Mutating a minibinder against an SRPBCC family protein

The target was an SRPBCC family protein from Actinomycetes, and the binder was an 88-residue minibinder.

Target sequence: MDLNFYRFDLSWTVGHPKEAVFDALVAIDEYPRWWPDYRRVERIDDEAVAIALRSSLPYTLRVTNRFLIRDAPGGHFRLALDGDIAGWIDFAVTDRGDGSTDVHITQECTARKKLLRVFAPVARRAFAHNHALTMRRGHLGLDRLLSTSHQR

Starting binder sequence: RRRRRRRRVYYYDDDDDDDDFDDDFYNEDEEYERFLNYVLRRLARRGVSPPEIRAFASFIRRRIRNFDSGPLLPPGYLAFVRRLLRAR

Predicted structure:
Amino acid sequence: MDLNFYRFDLSWTVGHPKEAVFDALVAIDEYPRWWPDYRRVERIDDEAVAIALRSSLPYTLRVTNRFLIRDAPGGHFRLALDGDIAGWIDFAVTDRGDGSTDVHITQECTARKKLLRVFAPVARRAFAHNHALTMRRGHLGLDRLLSTSHQR
Amino acid sequence: RRRRRRRRVYYYDDDDDDDDFDDDFYNEDEEYERFLNYVLRRLARRGVSPPEIRAFASFIRRRIRNFDSGPLLPPGYLAFVRRLLRAR
Repeated sequence: MDLNFYRFDLSWTVGHPKEAVFDALVAIDEYPRWWPDYRRVERIDDEAVAIALRSSLPYTLRVTNRFLIRDAPGGHFRLALDGDIAGWIDFAVTDRGDGSTDVHITQECTARKKLLRVFAPVARRAFAHNHALTMRRGHLGLDRLLSTSHQR
Repeated sequence: RRRRRRRRVYYYDDDDDDDDFDDDFYNEDEEYERFLNYVLRRLARRGVSPPEIRAFASFIRRRIRNFDSGPLLPPGYLAFVRRLLRAR
């Protein structure tokens, strides 16, 4: 078993239209405005950003995100992850038909950061929980962002 | 080896500063010690004895110091961790 490999699969329901949700999610350089775990985002080029992530645990992950798939009509994008973790994260955005949106998020990655690798035997579940907390804050932050910009 | 100290997001950090992402934004040794201390506190809350906590800390610090000179998971590490977690 590879203690440094992680697979995540979760969904958000967001009470806002698909286009608004998709547009917010693909604007990665705006994440620090609403997703508190994204402490810093620096644009590298049109398709990639360098990010500093800090969740509830006392360490920071530095990762490059680069678009692998960017399909606005299909509501789908995927980012390659490189740096302290390596792999990908995928967002599939679907209209629910009632004015709300489902976001299906999947991720597979391998830890590269020495801290994660050394502590994996004792802290793997804490690292996975840390990811879940980050995702929960993203869900709440996105909903809050769109509610405050939601003026017809 | 002289660590570069960074003060970081301004809001609630003790000695916060405005240092940027691409500035000297973390000290790796301090990060490991902070996370190690977090793990040690949680082991204590689960009832792991002070001698076992000290042994774990000593092992981890030695492992970090010698990270590139041996296997990441030396033969006794997993057994030690399993014993440690089984205690509480």

The site on the target combined a hydrophobic helical surface, including Leu115, Val118, Phe119, Pro121, Val122 and Phe127, with a loop running from Leu57 to Thr60. Lys113, Lys114 and several arginines lined its edges. The starting binder laid its second helix across both parts, while its third and fourth helices and the loop between them covered the target's Val118 and Pro121.

All the structures and effects described here were computationally predicted, and none was measured. Each step mutated the best design so far, called the reference.

The first step, F35M, likely made the binder tighter than the starting design. Phe35, on the second helix, had sat among the target's hydrophobic side chains. Methionine kept Pro58, Tyr59, Leu115, Phe119 and Phe127 but gave up Leu57 and Ala123. The pose shifted, bringing binder Phe25 against target Arg39 and Thr60, and letting binder Tyr26 hydrogen-bond to target Arg54. A slimmer, flexible side chain may have let the binder settle better. This variant became the reference.

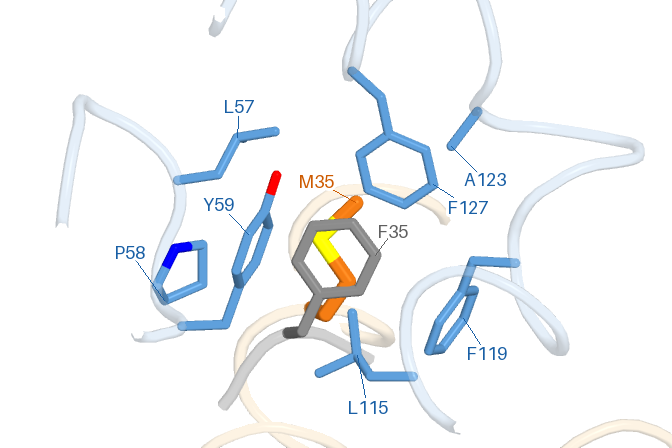
F35M, with the old side chain in gray, the new one in orange, and target residues including Tyr59, Leu115, Phe119 and Phe127 in blue. Only one of the repeated predictions is pictured each time, with dashes for its possible hydrogen bonds; the discussion ignores those that don't recur across predictions.

The next step paired E31M with F67Y, a variant that should come out behind the reference if tested. Glu31, also on the second helix, had formed a salt bridge with target Lys113 and a hydrogen bond to the Thr60 backbone, and methionine offered only packing. Tyr67 added a hydrogen bond to target Arg117, but the pose moved and the recent gains at binder Phe25 and Tyr26 disappeared. Losing the polar anchor was a plausible cause, though the mutations were not separated.

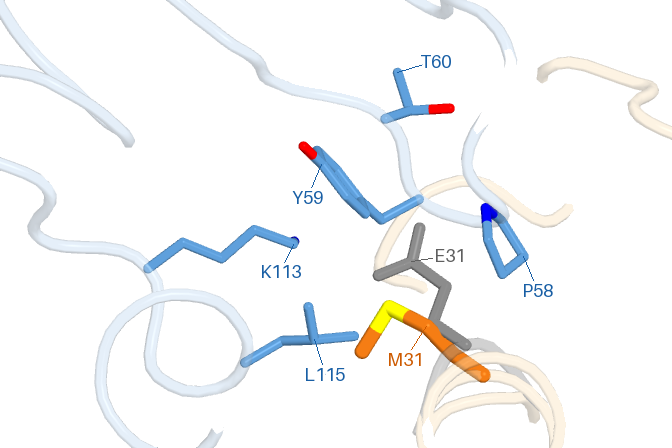
E31M beside target Tyr59, Thr60, Lys113 and Leu115.

With E31Q, the complex was predicted to hold as tightly as the reference. Glutamine preserved the bond to the target's Thr60 backbone and replaced the Lys113 salt bridge with a hydrogen bond, while binder Asp68 gained a salt bridge to target Lys114. Hydrogen bonding at position 31 seemed to matter more than charge. As with every tie, the reference stayed unchanged.

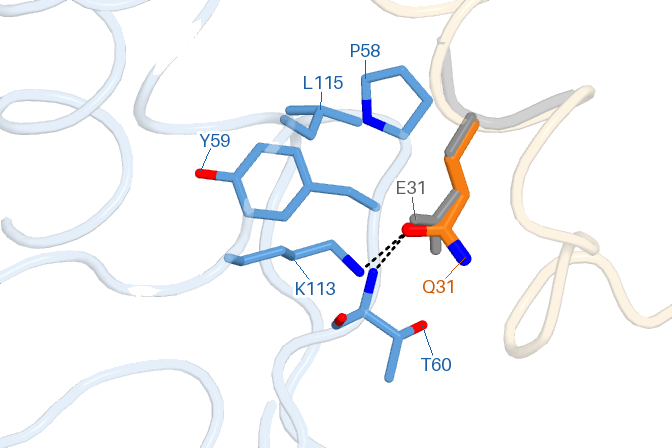
E31Q with target Tyr59, Thr60 and Lys113.

Y12N likely left binding neither tighter nor looser. This position on the first helix had no lasting contact with the target as either tyrosine or asparagine.

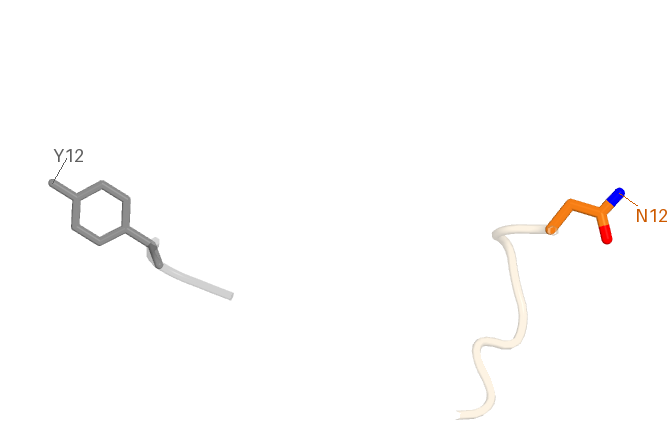
Y12N, with the old binder overlaid on the new pose and no target residue near enough to draw.

R63L was expected to come out ahead of the reference. Arg63, on the third helix, had made no consistent target contact, and leucine only grazed the target's Val118. Binder Tyr32 also lost a hydrogen bond to the target's Leu115 backbone, so the contacts did not really explain the gain. Removing a positive charge near a hydrophobic, lysine-bordered surface may have helped. The new reference carried F35M and R63L.

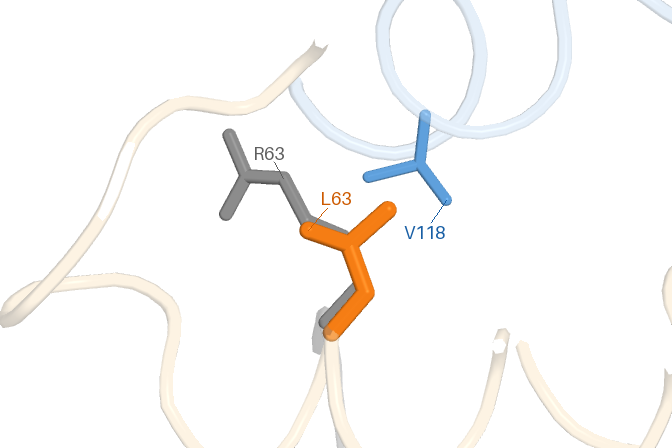
R63L next to target Val118.

The I60W variant was modelled as binding far less tightly than the reference. Ile60, on the same helix, had rested on the target's Val118 and Phe119, and tryptophan reached Val122 as well. Touching more residues did not mean fitting better: the bulky indole was probably too large for the space between the helices.

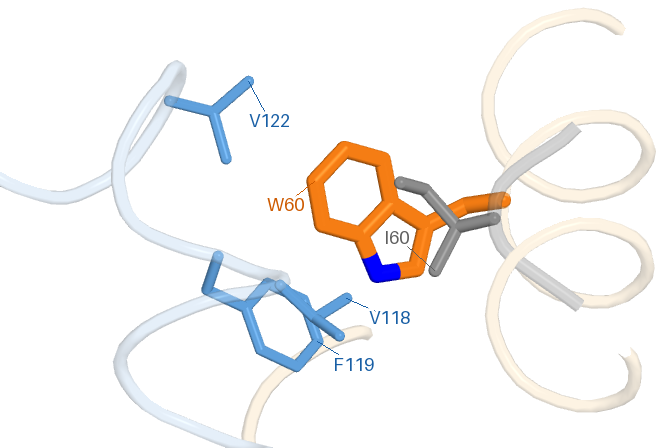
I60W against target Val118, Phe119 and Val122.

F25D likely made no real difference to affinity. In the loop before the second helix, Phe25 had lain against the target's Arg39, Ala52 and Thr60, whereas aspartate just brushed Thr60 and Arg62. That aromatic packing seemed dispensable, although a negative charge near the target's arginines might have offset its loss.

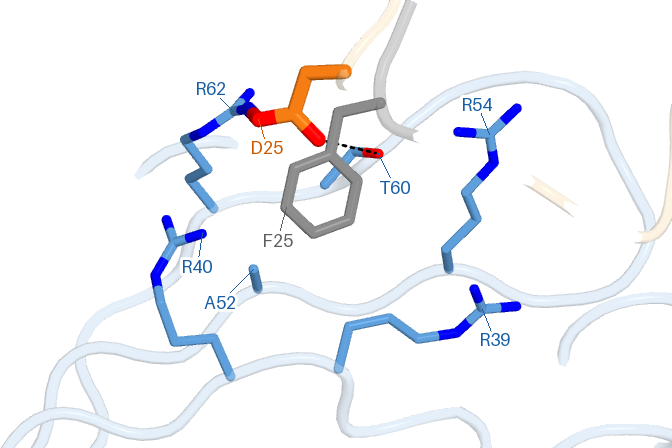
F25D among target Arg39, Ala52, Thr60 and Arg62.

Tested together, R3F and Y26F should finish level with the reference. Position 3 stayed clear of the target. Phe26 lost the tyrosine's hydrogen bond to target Arg54 but still lay against Arg54 and Pro58, suggesting that the hydroxyl contributed little.

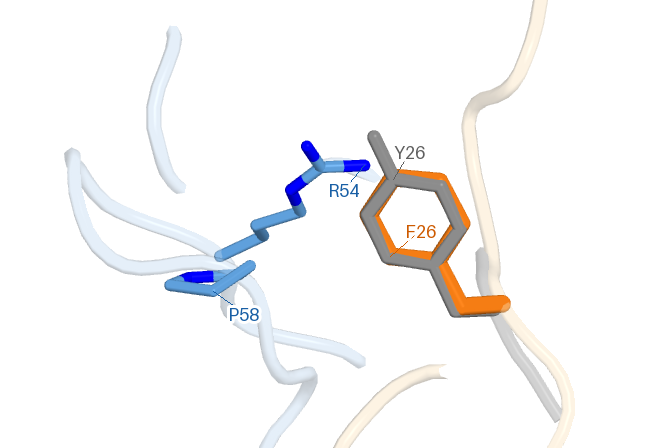
Y26F with target Arg54 and Pro58.

Y12N returned, now alongside Leu63, and the predicted complex was as tight as the reference. Position 12 again stayed off the interface. Binder Arg46 came near the like-charged target Arg125, at no evident cost.

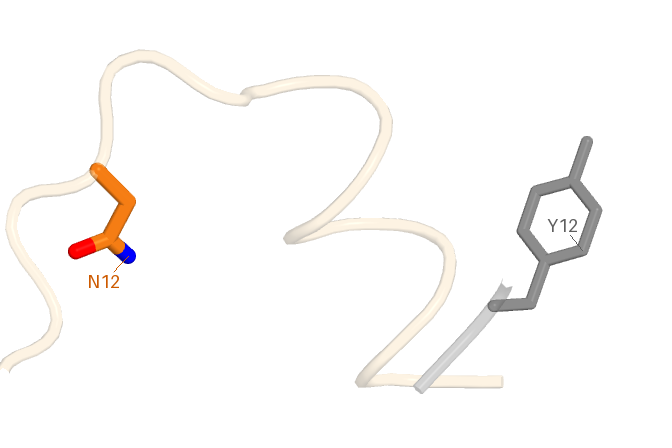
Y12N, with the old binder superimposed on the new pose and no target residue in range.

E31Q, also repeated on this reference, likely neither tightened nor loosened binding. Glutamine again packed on the target's Tyr59 and hydrogen-bonded to Lys113 and the Thr60 backbone. This time no new salt bridge appeared elsewhere, strengthening the inference that a neutral amide could stand in for glutamate.

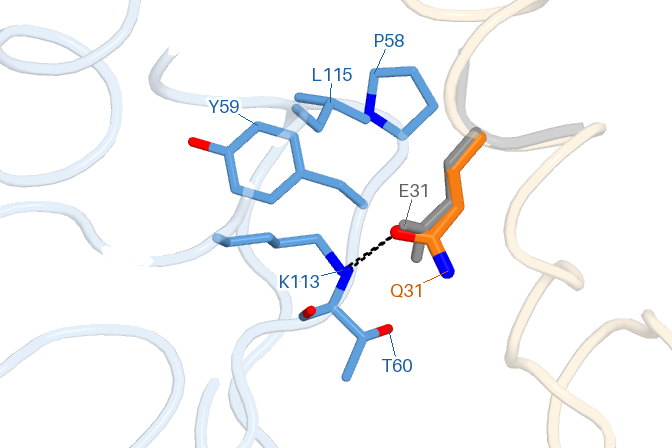
E31Q alongside target Tyr59, Thr60 and Lys113.

V39F was expected to fall far behind the reference. Val39, on the second helix, had fitted against the target's Phe119 and Val122. Phenylalanine extended to Ala123, but the pose shifted, and binder Leu36, Tyr38 and Phe56 lost their contacts with target Phe119, Ala126 and Val122, respectively. The ring appeared to act as a wedge, prying its neighbours away.

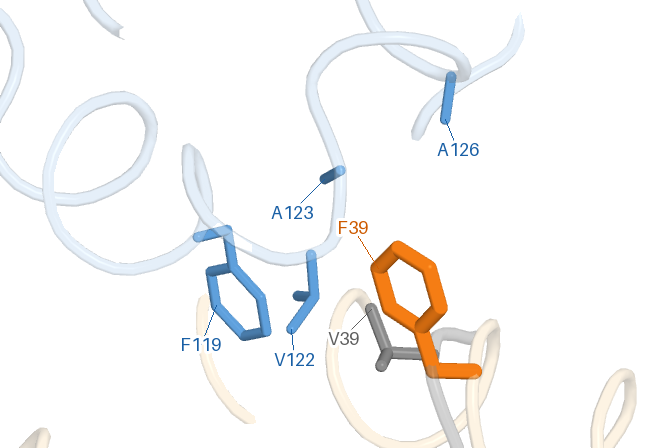
V39F facing target Phe119, Val122, Ala123 and Ala126.

The E28W complex was computed to be less tight than the reference. Glu28, near the start of the second helix, had only skimmed the target's Lys114, and tryptophan found no stable partner. Binder Phe25 and Tyr26 lost packing, and binder Arg34 drew close to the like-charged target Arg54. The glutamate may have helped indirectly, by complementing the positive rim or stabilizing the beginning of its helix.

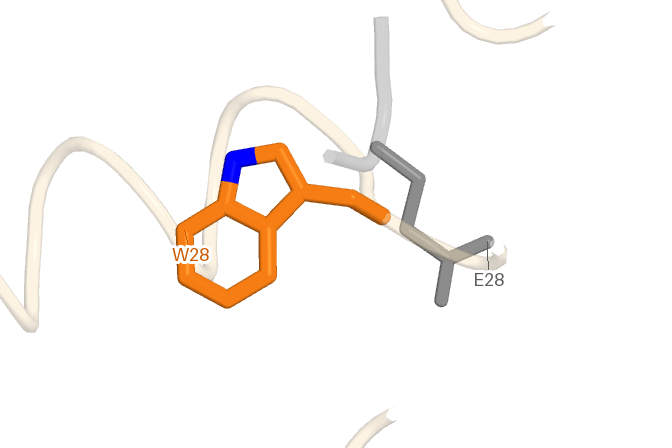
E28W, with the old binder placed on the new pose and no target residue close enough to show.

Combining Y12N with D22E likely left affinity where it was. Position 12 remained away from the target, and Glu22 lost the faint contact that Asp22 had made with target Arg40. Both positions seemed peripheral.

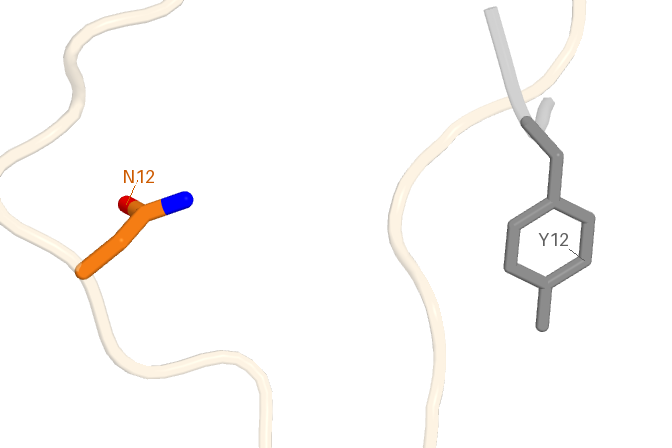
Y12N, with the old binder laid over the new pose and no nearby target residue to display.

If tested, R34L should come out even with the reference. Arginine and leucine both leaned on the target's Pro58 from the second helix. The contact presumably relied on the aliphatic portion of the side chain, which either residue could supply.

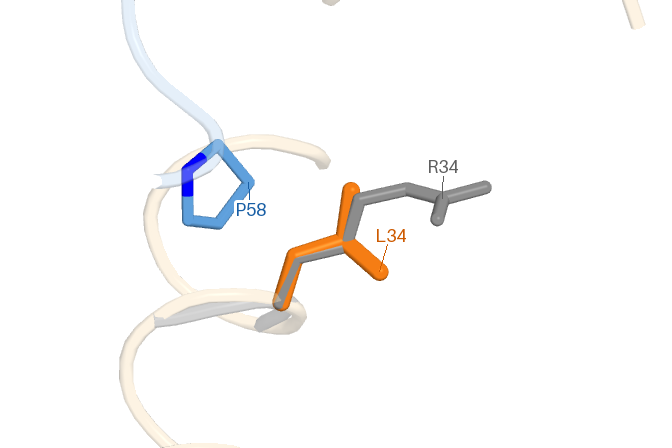
R34L beside target Pro58.

The M35W variant was predicted to bind much more weakly than the reference. Met35 had nestled among the target's Leu57, Tyr59, Leu115, Phe119 and Phe127. With tryptophan, no reliable binding arrangement emerged, so its contacts could not be read. The pocket probably could not accommodate so large and rigid a group.

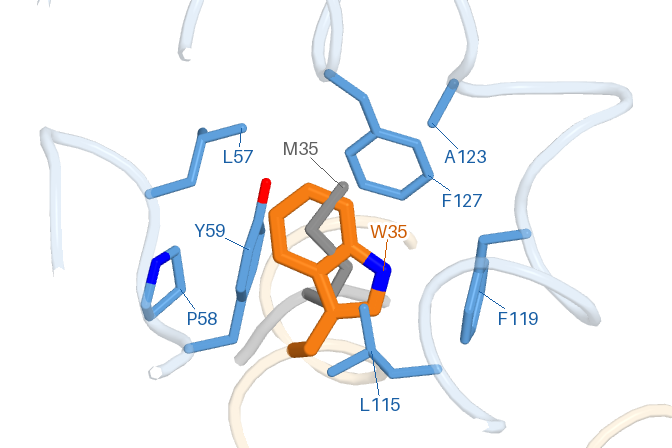
M35W with target Leu57, Tyr59, Leu115, Phe119 and Phe127.

M35F, restoring the original residue, likely made the binder looser than the reference. Phenylalanine added target Pro58 and Ala123 to methionine's contacts, but binder Phe25 lost target Arg39, and binder Tyr26 lost target Arg54 and Pro58. Methionine thus led phenylalanine, with tryptophan well behind, consistent with a pocket that penalized bulk.

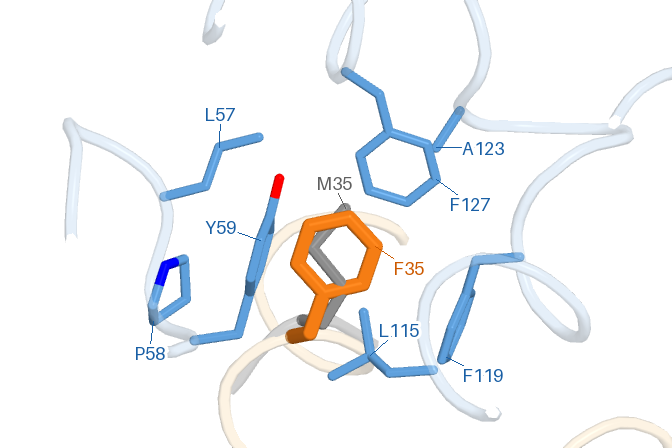
M35F among target Pro58, Tyr59, Leu115, Phe119, Ala123 and Phe127.

Y26F with I64V was expected to match the reference. Phe26 again kept its packing without the hydrogen bond to target Arg54. On the third helix, Ile64 had lightly touched target Val118, and valine made similarly slight contact with Val118 and Lys114. Both conservative swaps seemed tolerated.

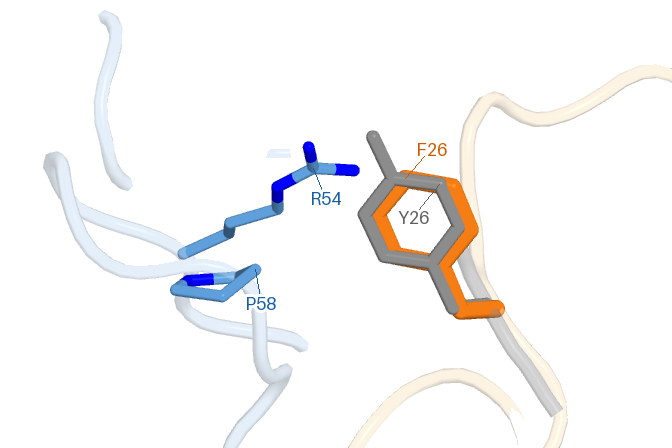
Y26F against target Arg54 and Pro58.

With E31K and Y32H, the modelled complex was far weaker than the reference. Lys31 lost glutamate's links to the target's Tyr59, Thr60 and Lys113, and sat near the positive Arg62. His32 kept the tyrosine's contact with target Leu115 and added Lys114. The pose shifted, and binder Phe25 and Tyr26 lost packing. Charge reversal was the likelier culprit, though histidine's share could not be isolated.

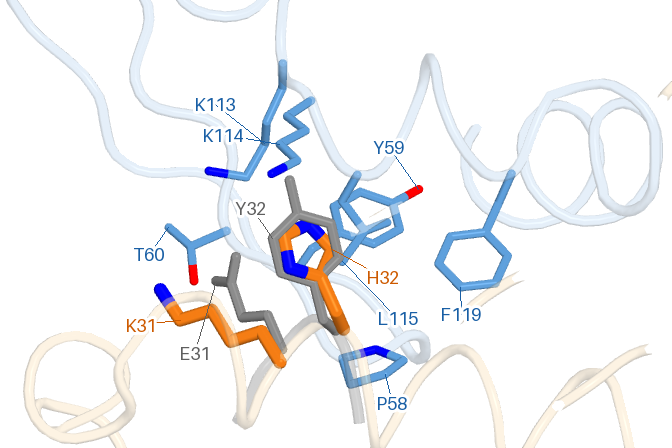
E31K and Y32H with target Tyr59, Thr60, Lys113, Lys114 and Leu115.

Y32N with F80L likely made the binder tighter than the reference. Tyr32 had pressed on the target's Leu115, whereas asparagine touched Leu115 and Phe119 only lightly. Position 80, on the fourth helix, had no regular target contact before or after. Binder Ile64 now packed on target Lys114 and Val118, and binder Phe67 on target Arg117, although binder Tyr38 lost target Ala126. Smaller side chains may have let the third helix approach more closely, but neither mutation could be credited alone. Both were kept.

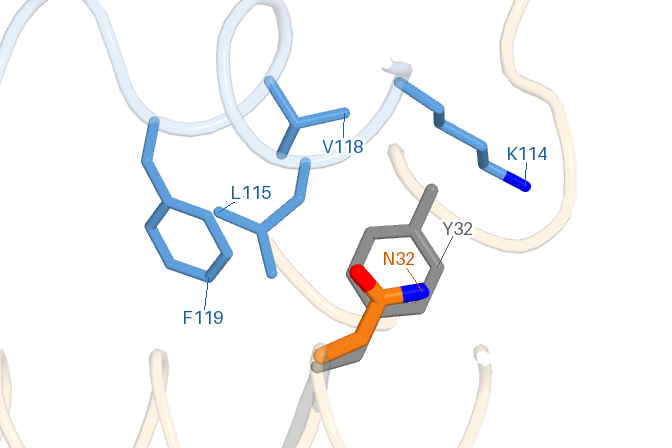
Y32N near target Lys114, Leu115, Val118 and Phe119.

This variant, carrying Y32N, F35M, R63L and F80L, was the best overall. It was predicted to bind far better than the starting design, through a confidently modelled interface.

Final binder sequence: RRRRRRRRVYYYDDDDDDDDFDDDFYNEDEENERMLNYVLRRLARRGVSPPEIRAFASFIRRLIRNFDSGPLLPPGYLALVRRLLRAR

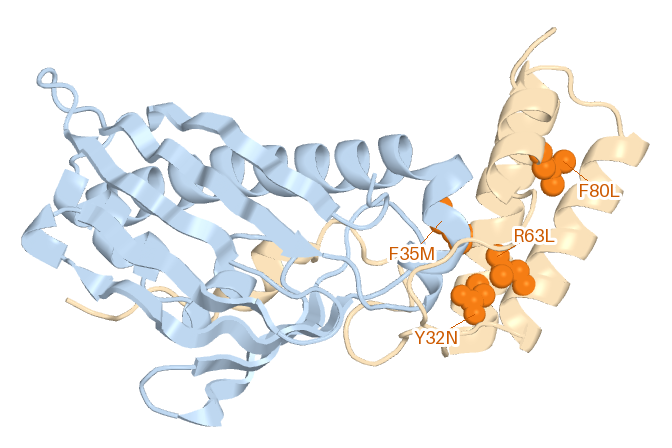
The whole final complex, with the target in pale blue, the binder in pale orange and the changed side chains as orange spheres.

For this target, the predictions favored a hydrophobic interface of carefully sized side chains. Binder position 35 did best with flexible methionine against the target's Tyr59, Leu115, Phe119 and Phe127. Positions 39 and 60 suited compact valine and isoleucine beside target Phe119, and leucine was preferred to arginine at 63, beside target Val118. Binder Ile64 and Phe67 covered the target's Lys114 and Val118, while binder Leu73, Tyr77, Leu78 and Val81 surrounded target Pro121, although those four were never varied.

At the polar edge, the predictions favored glutamate or glutamine at binder position 31, able to bond to the target's Lys113 and Thr60 backbone. They preferred glutamate to tryptophan at 28, and supported Asn32 together with Leu80. Positions 12, 25, 26 and 34 tolerated the substitutions tried. The changes to avoid were larger aromatic rings at 35, 39 and 60, and probably any loss of hydrogen bonding or addition of positive charge at 31.